The target is a MerR family transcriptional regulator from Lactobacillaceae, or possibly one domain of it: MMNIAQVSEKFDITKETLRYWERSGLLPTIPRNESGYRDYGEYELNWIFFIQAMRKAGVSIEALVEFVELYRLKTDTRAAQKQLLVEQRDKLEQQKREIEKTLNYLNYKLDNFENHVLNYEIEKLHYKIDKKDQ

The starting binder is a nanobody: QVQLQESGGGLVQPGGSLRLSCAASGFTSSRGIMSWVRQAPGEGREWVSFIFIGSGRTYYADSVKGRFTIARDNVKNTLYLLMDSLKSDDTAVYYCAKIEFGPGDDQRYYWGQGTQVTVSS

Modelled complex:
Amino acid sequence: MMNIAQVSEKFDITKETLRYWERSGLLPTIPRNESGYRDYGEYELNWIFFIQAMRKAGVSIEALVEFVELYRLKTDTRAAQKQLLVEQRDKLEQQKREIEKTLNYLNYKLDNFENHVLNYEIEKLHYKIDKKDQ
Amino acid sequence: QVQLQESGGGLVQPGGSLRLSCAASGFTSSRGIMSWVRQAPGEGREWVSFIFIGSGRTYYADSVKGRFTIARDNVKNTLYLLMDSLKSDDTAVYYCAKIEFGPGDDQRYYWGQGTQVTVSS
């Protein structure tokens, strides 16, 4: 069992975010101890891990609320849950391809940096060397 | 309070089309799910389609996918089910539902009265 400060440190999530997730219906109702402080058990920690993993994968809060709502429905929604996850995977794969393109362009500029930039600077600036100093 | 009223049901031949409407009132939340659920005589309720109010994301049961379309008119606050290529198996009472979610497992279901759809040759 962990208090909110311990959970915040363990997952690197602010206490404010944890409270927000609870209010937003992303987390189950967190039990309270006799002193009124939140008391996180394994069930709550597994939910926090899942929510954090989905957020890191790029799932918006809105989409994640929808995923949790699908999960909580009494009807079998596993096909809809899978569809949402596939959509998120496809978005990540698209982003990966865009990052790879950008990285390839940057590597090209870096590989040619001395030749491209230096030659351009020499040609554009009419490099003037004062031979009187010799 | 939430109130739901369906309309648009009737008798139609196989292959025909119908548009069901669900007039909604008393909504105070921009979140939740609106849904169409049907019940054939002597059978349990079968989920047909739903739409998330916030995102507009839609889902369909396999039995109606490609033939039915769920849509929402935010101005009129009305949910629609456009049914094409109707089959005798689609004969049922169609209910409009709204599902609201609270913390934990708290779910509140609101149901309309239903509208009869009969597909018969």

Residues are numbered sequentially along each chain, not by an antibody scheme. All structures and changes in binding described here are computer predictions, not laboratory measurements.

The site is a stretch of target helices and their adjoining loops. The nanobody's CDR2 lays Phe50 and Phe52 against target Leu70, while its Arg57 forms salt bridges with target Glu66 and Glu87. Binder Ile33, Ile99 and Phe101 gather around target Leu73, and CDR3 makes hydrogen bonds to target Arg72. Each candidate is one edit to the current lead, which at first is the starting nanobody, and is judged against it.

The first edit, F52I in CDR2, ranks far worse. Binder Phe52 rests against target Glu66 and Leu70, but the isoleucine version cannot be placed reliably on the target, so there are no new contacts to read. A shorter, branched side chain may fail to cover the surface that the flat ring does.

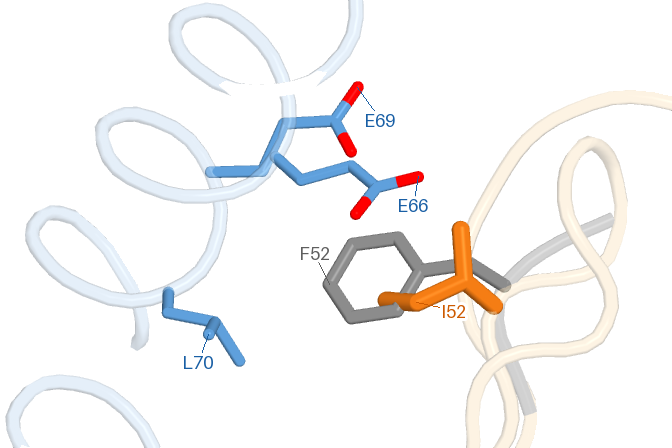
Close-up of F52I, with the old side chain in gray, the new one in orange, and target Glu66, Glu69 and Leu70 in blue. Throughout, dashed lines are the polar contacts of just the one model drawn; only those that persist from model to model count as bonds in the text.

Q107T, in CDR3, is computed to be favorable, and this candidate becomes the current lead. Binder Gln107 hydrogen-bonds to the backbone of target Arg72, whereas threonine only grazes that residue here. The contacts do not explain the gain.

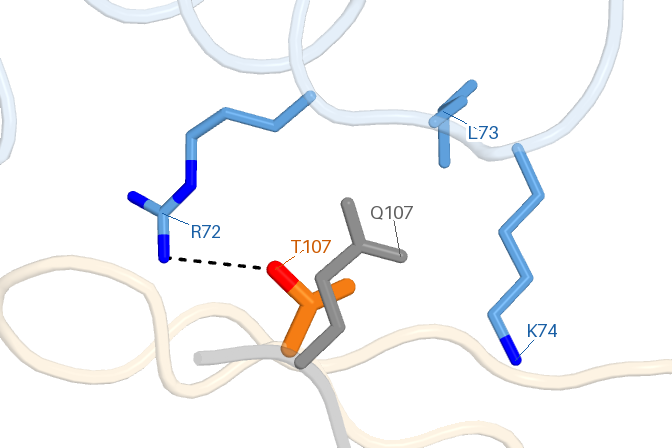
The Q107T edit beside target Arg72, Leu73 and Lys74.

Back in CDR2, Y59R is computed to be strongly unfavorable. Binder Tyr59 lies against target Ala80 and Gln83, and arginine trades that packing for a salt bridge with target Glu87. New contacts also appear at binder Arg31, Ile33 and Arg57. Since Arg57 already pairs with Glu87, another positive charge may add too little to repay the loss of the ring.

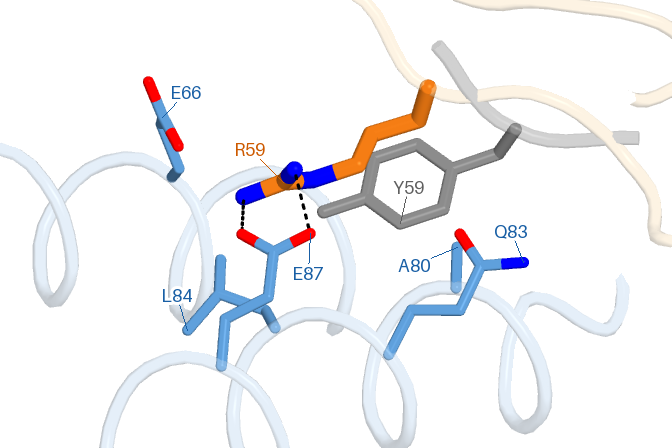
Y59R shown with target Glu66, Ala80, Gln83, Leu84 and Glu87.

The candidate carrying F50E, also in CDR2, ranks much worse. Binder Phe50 sits on target Leu70, and with glutamate there the complex has no dependable predicted arrangement. A carboxylate is costly to strip of water, and a leucine offers it no polar partner, which is a plausible cause.

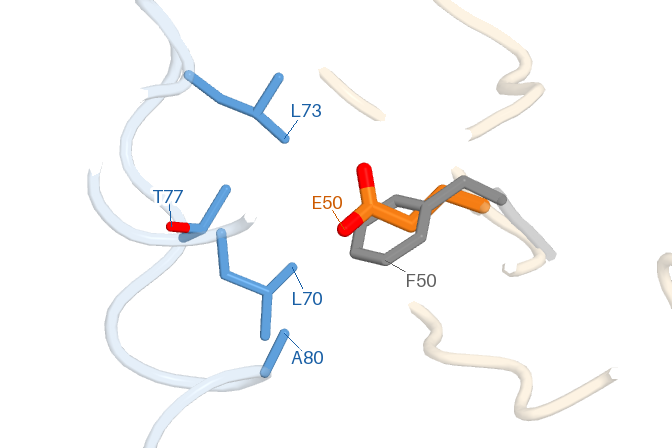
F50E among target Leu70, Leu73, Thr77 and Ala80.

D105F, in CDR3, ranks better and joins Q107T in the current lead. Binder Asp105 makes only glancing contact with target Thr29 and Arg72. Phenylalanine reaches into a largely hydrophobic pocket formed by target Leu26, Leu27, Pro28, Trp47, Val68, Tyr71 and Arg72. Next door, the backbone hydrogen bond of binder Gly104 moves from target Arg72 to Thr29. The gain probably comes from burying nonpolar surface that the small, charged aspartate leaves unused.

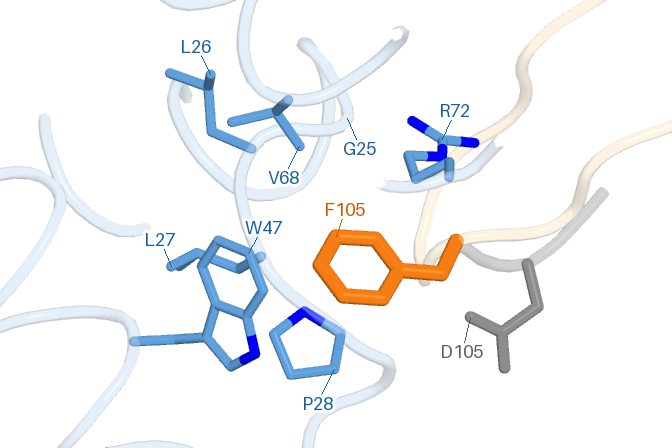
D105F with target Leu26, Leu27, Pro28, Trp47, Val68 and Arg72.

With I99T, near the start of CDR3, the ranking is about the same, and the current lead keeps isoleucine. Either side chain touches target Leu73. Binder Phe101 loses its own contact with Leu73, while binder Phe50 gains one with target Ala80. Threonine branches as isoleucine does and seems to preserve enough of its shape.

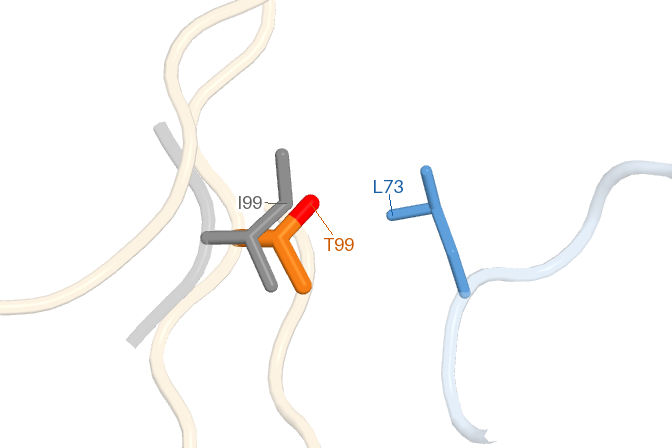
I99T next to target Leu73.

F105G is computed to be highly unfavorable. Without a side chain, binder position 105 vacates the pocket and merely brushes target Thr29 and Arg72. The hydrogen bonds that binder Gly102, Asp106 and Thr107 make to Arg72 in the current lead also disappear, although binder Tyr59 picks up target Leu84. This suggests that the ring both fills the pocket and steadies the loop around it.

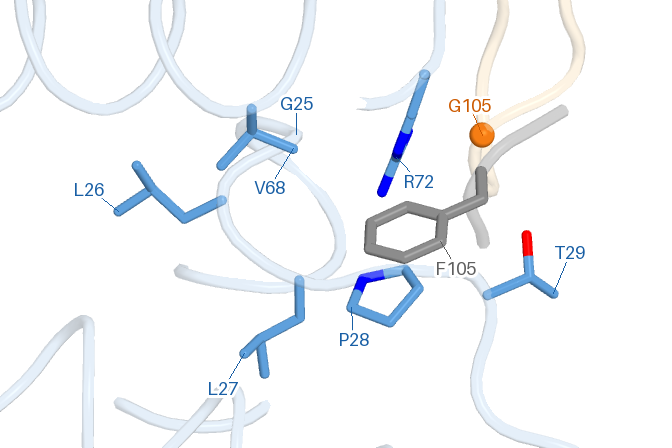
F105G with target Gly25 through Thr29, Val68 and Arg72.

Another CDR3 edit, F101R, ranks far worse. Binder Phe101 lies across target Glu69, Arg72 and Leu73. Arginine keeps the Glu69 contact, adds a salt bridge there and hydrogen-bonds to the backbone of target Ser24, but it also brings its positive charge close to Arg72. Binder Gly102 and Thr107 lose their bonds to Arg72, and binder Gly104 switches from target Thr29 to Glu22. Repulsion and lost packing likely outweigh the new polar contacts.

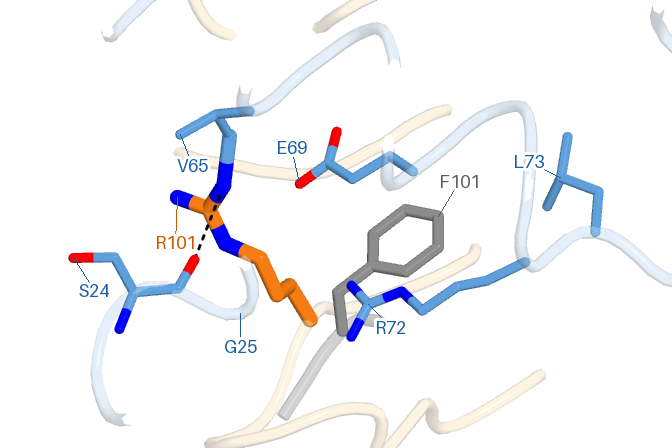
F101R amid target Ser24, Gly25, Val65, Glu69, Arg72 and Leu73.

The F105L candidate ranks much worse. Of the whole pocket that binder Phe105 occupies, leucine engages only target Pro28, and the bond from binder Thr107 to target Arg72 is lost. Being hydrophobic is apparently not enough here without the reach and flat face of a ring.

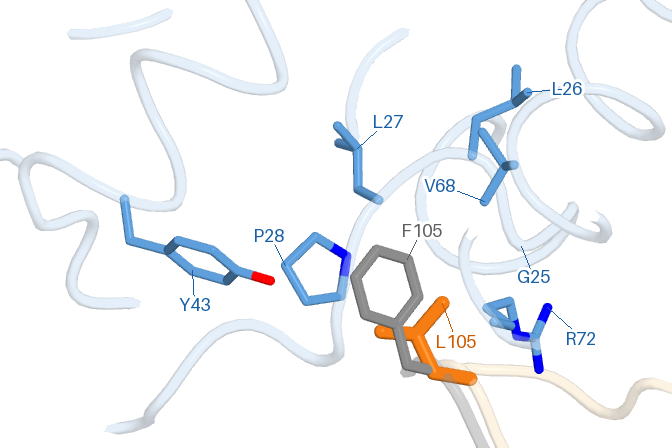
F105L shown with target Gly25 through Pro28, Tyr43, Val68 and Arg72.

One position earlier, G104R is computed to be unfavorable. Arginine retains glycine's backbone hydrogen bond to target Thr29, leans on that residue, and adds a salt bridge and a backbone hydrogen bond with target Glu22. Binder Pro103 also meets target Arg23. However, the new charge sits near target Arg38, and binder Phe105 loses touch with target Leu26. Either cost could offset the added contacts.

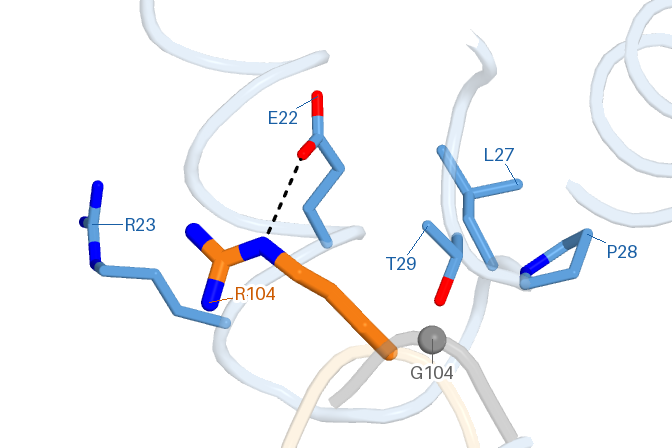
G104R beside target Glu22, Arg23, Leu27, Pro28 and Thr29.

T107S ranks worse. In the current lead, binder Thr107 hydrogen-bonds to target Arg72, whereas serine hardly reaches it. Both carry a hydroxyl, so threonine's extra methyl group may help hold that hydroxyl in a useful orientation.

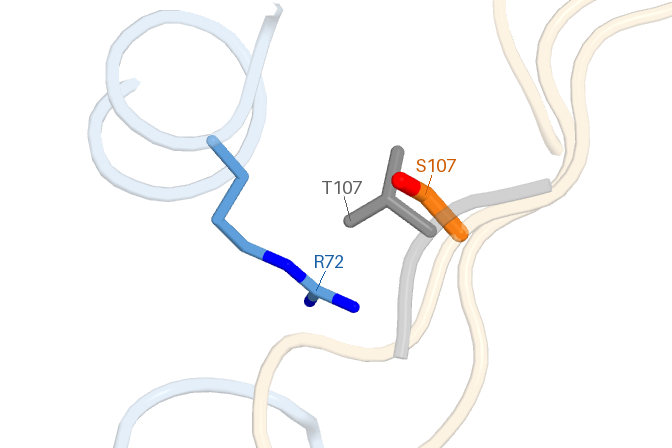
T107S next to target Arg72.

The edit G104D is computed to be strongly unfavorable. Aspartate keeps the backbone bond to target Thr29 and adds packing and a side-chain hydrogen bond there. Meanwhile binder Phe105 loses target Leu26, and binder Thr107 loses its bond to target Arg72. Side chains of opposite charge at position 104 thus disturb the same pocket contact, which suggests that the loop benefits from glycine's small size or backbone freedom.

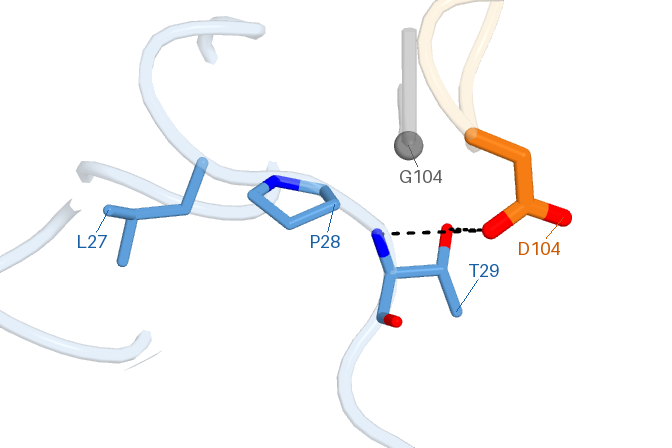
G104D with target Leu27, Pro28 and Thr29.

In CDR2, F52W is computed to be roughly neutral and is not carried forward. Tryptophan covers target Glu66 and Leu70 as phenylalanine does and adds a hydrogen bond to target Glu69, while binder Ile33 loses contact with target Leu73. Taken with the isoleucine result, this points to a need for an aromatic face, with no clear benefit from a larger one.

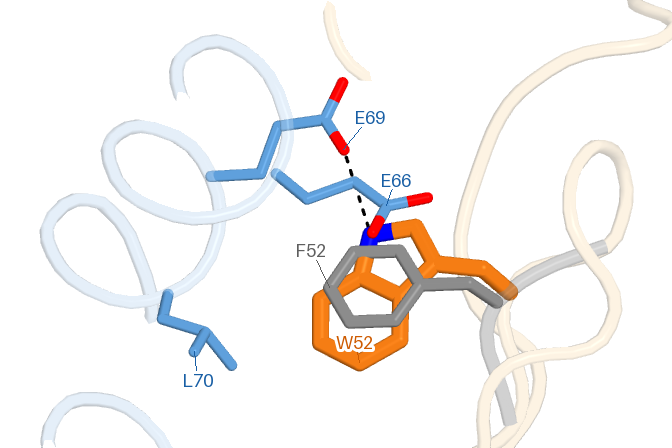
F52W against target Glu66, Glu69 and Leu70.

F105Y ranks worse than the current lead. Tyrosine keeps phenylalanine's pocket contacts except for target Tyr71, and hydrogen-bonds to the backbone of target Leu26. The setback is smaller than with glycine or leucine, as expected if the ring matters most. The new bond may not repay the cost of taking a hydroxyl out of water and fitting it into the pocket.

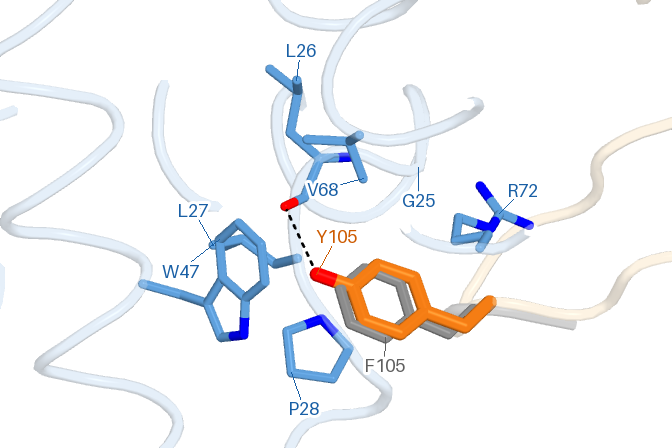
F105Y with target Gly25 through Pro28, Trp47, Val68 and Arg72.

At the same position, F105I is computed to be very unfavorable. Isoleucine gives up the pocket and only skims target Thr29 and Arg72, though binder Gly104 gains a backbone hydrogen bond to Arg72. Like leucine, it seems to lack the shape needed to replace the ring.

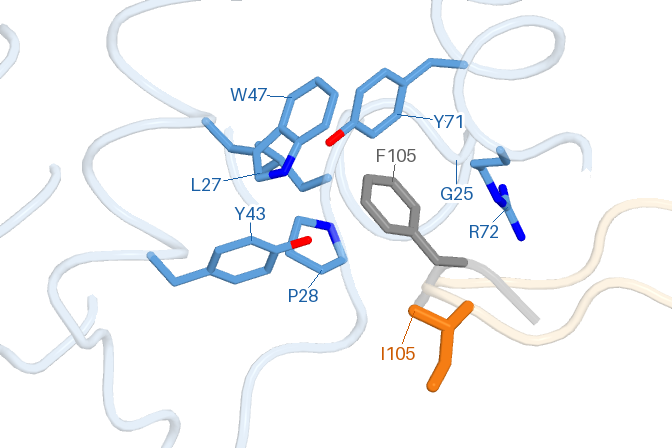
F105I shown with target Gly25, Leu27, Pro28, Tyr43, Trp47, Tyr71 and Arg72.

G102Y, in CDR3, ranks better and is carried into the current lead. Tyrosine makes the same backbone hydrogen bond to target Arg72 as glycine, and its side chain adds no evident target contact. The neighboring binder Pro103 now rests on target Arg23. The benefit may therefore be indirect, with a less flexible residue favoring a loop shape that suits the site.

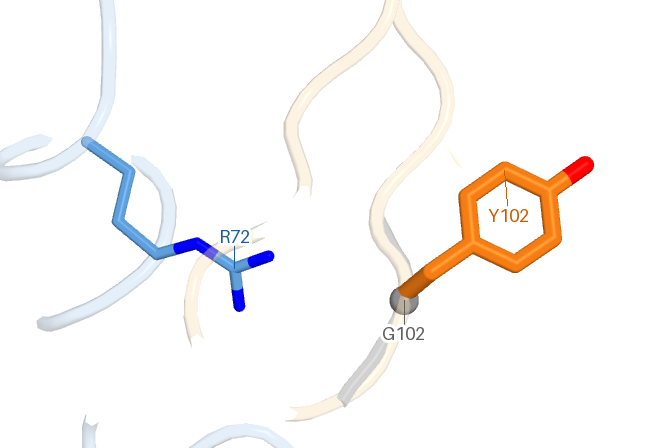
G102Y beside target Arg72.

Y102F ranks about level, so tyrosine stays. The backbone hydrogen bond to target Arg72 persists with phenylalanine, and the tyrosine hydroxyl appears to matter little.

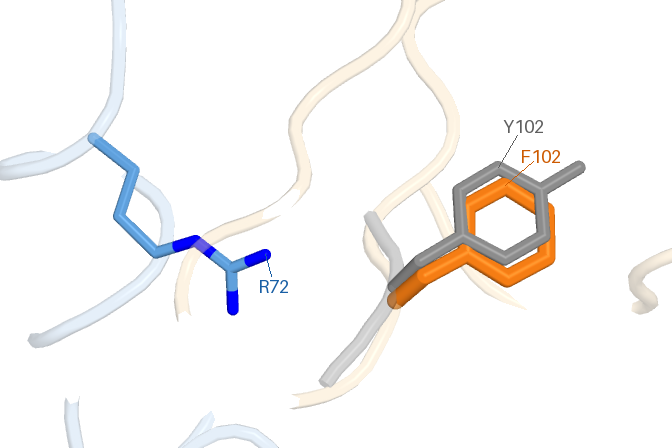
Y102F beside target Arg72.

The best design overall combines Q107T, D105F and G102Y. It ranks far better than the starting nanobody, and its interface is predicted with confidence.

Its sequence is: QVQLQESGGGLVQPGGSLRLSCAASGFTSSRGIMSWVRQAPGEGREWVSFIFIGSGRTYYADSVKGRFTIARDNVKNTLYLLMDSLKSDDTAVYYCAKIEFYPGFDTRYYWGQGTQVTVSS

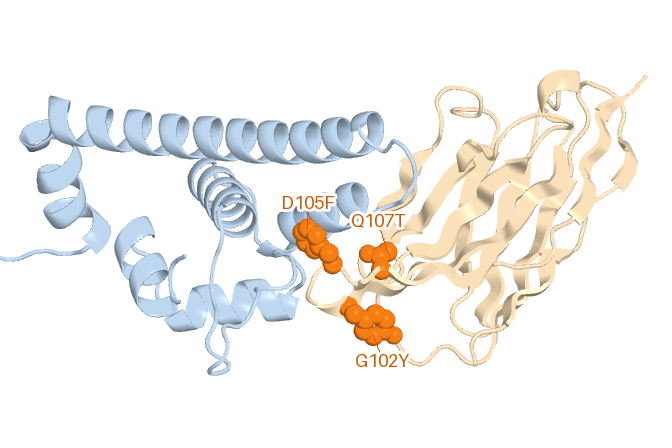
The whole final complex, with the target in pale blue, the binder in pale orange and the side chains that differ from the start as orange spheres.

Against this target, the predictions favor an interface carried by aromatic side chains. In CDR3, binder position 105 does best with phenylalanine in the pocket around target Leu26, Leu27, Pro28, Trp47 and Val68. Tyrosine and aspartate are worse there, and leucine, isoleucine and glycine far worse. Binder Phe101 is worth keeping across target Glu69, Arg72 and Leu73. In CDR2, the preferred residues are Phe50 and either phenylalanine or tryptophan at 52, both over target Leu70, with Tyr59 against target Ala80 and Gln83.

Around these rings, the predictions favor a CDR3 that keeps its hydrogen bonds to target Arg72 and Thr29, with threonine at 107, glycine at 104 and tyrosine or phenylalanine at 102. Position 99 accepts isoleucine or threonine. They disfavor replacing an interface ring with a charged side chain, adding a charged residue at 104, or placing positive charge near target Arg72 or Arg38, even when the edit brings a new salt bridge.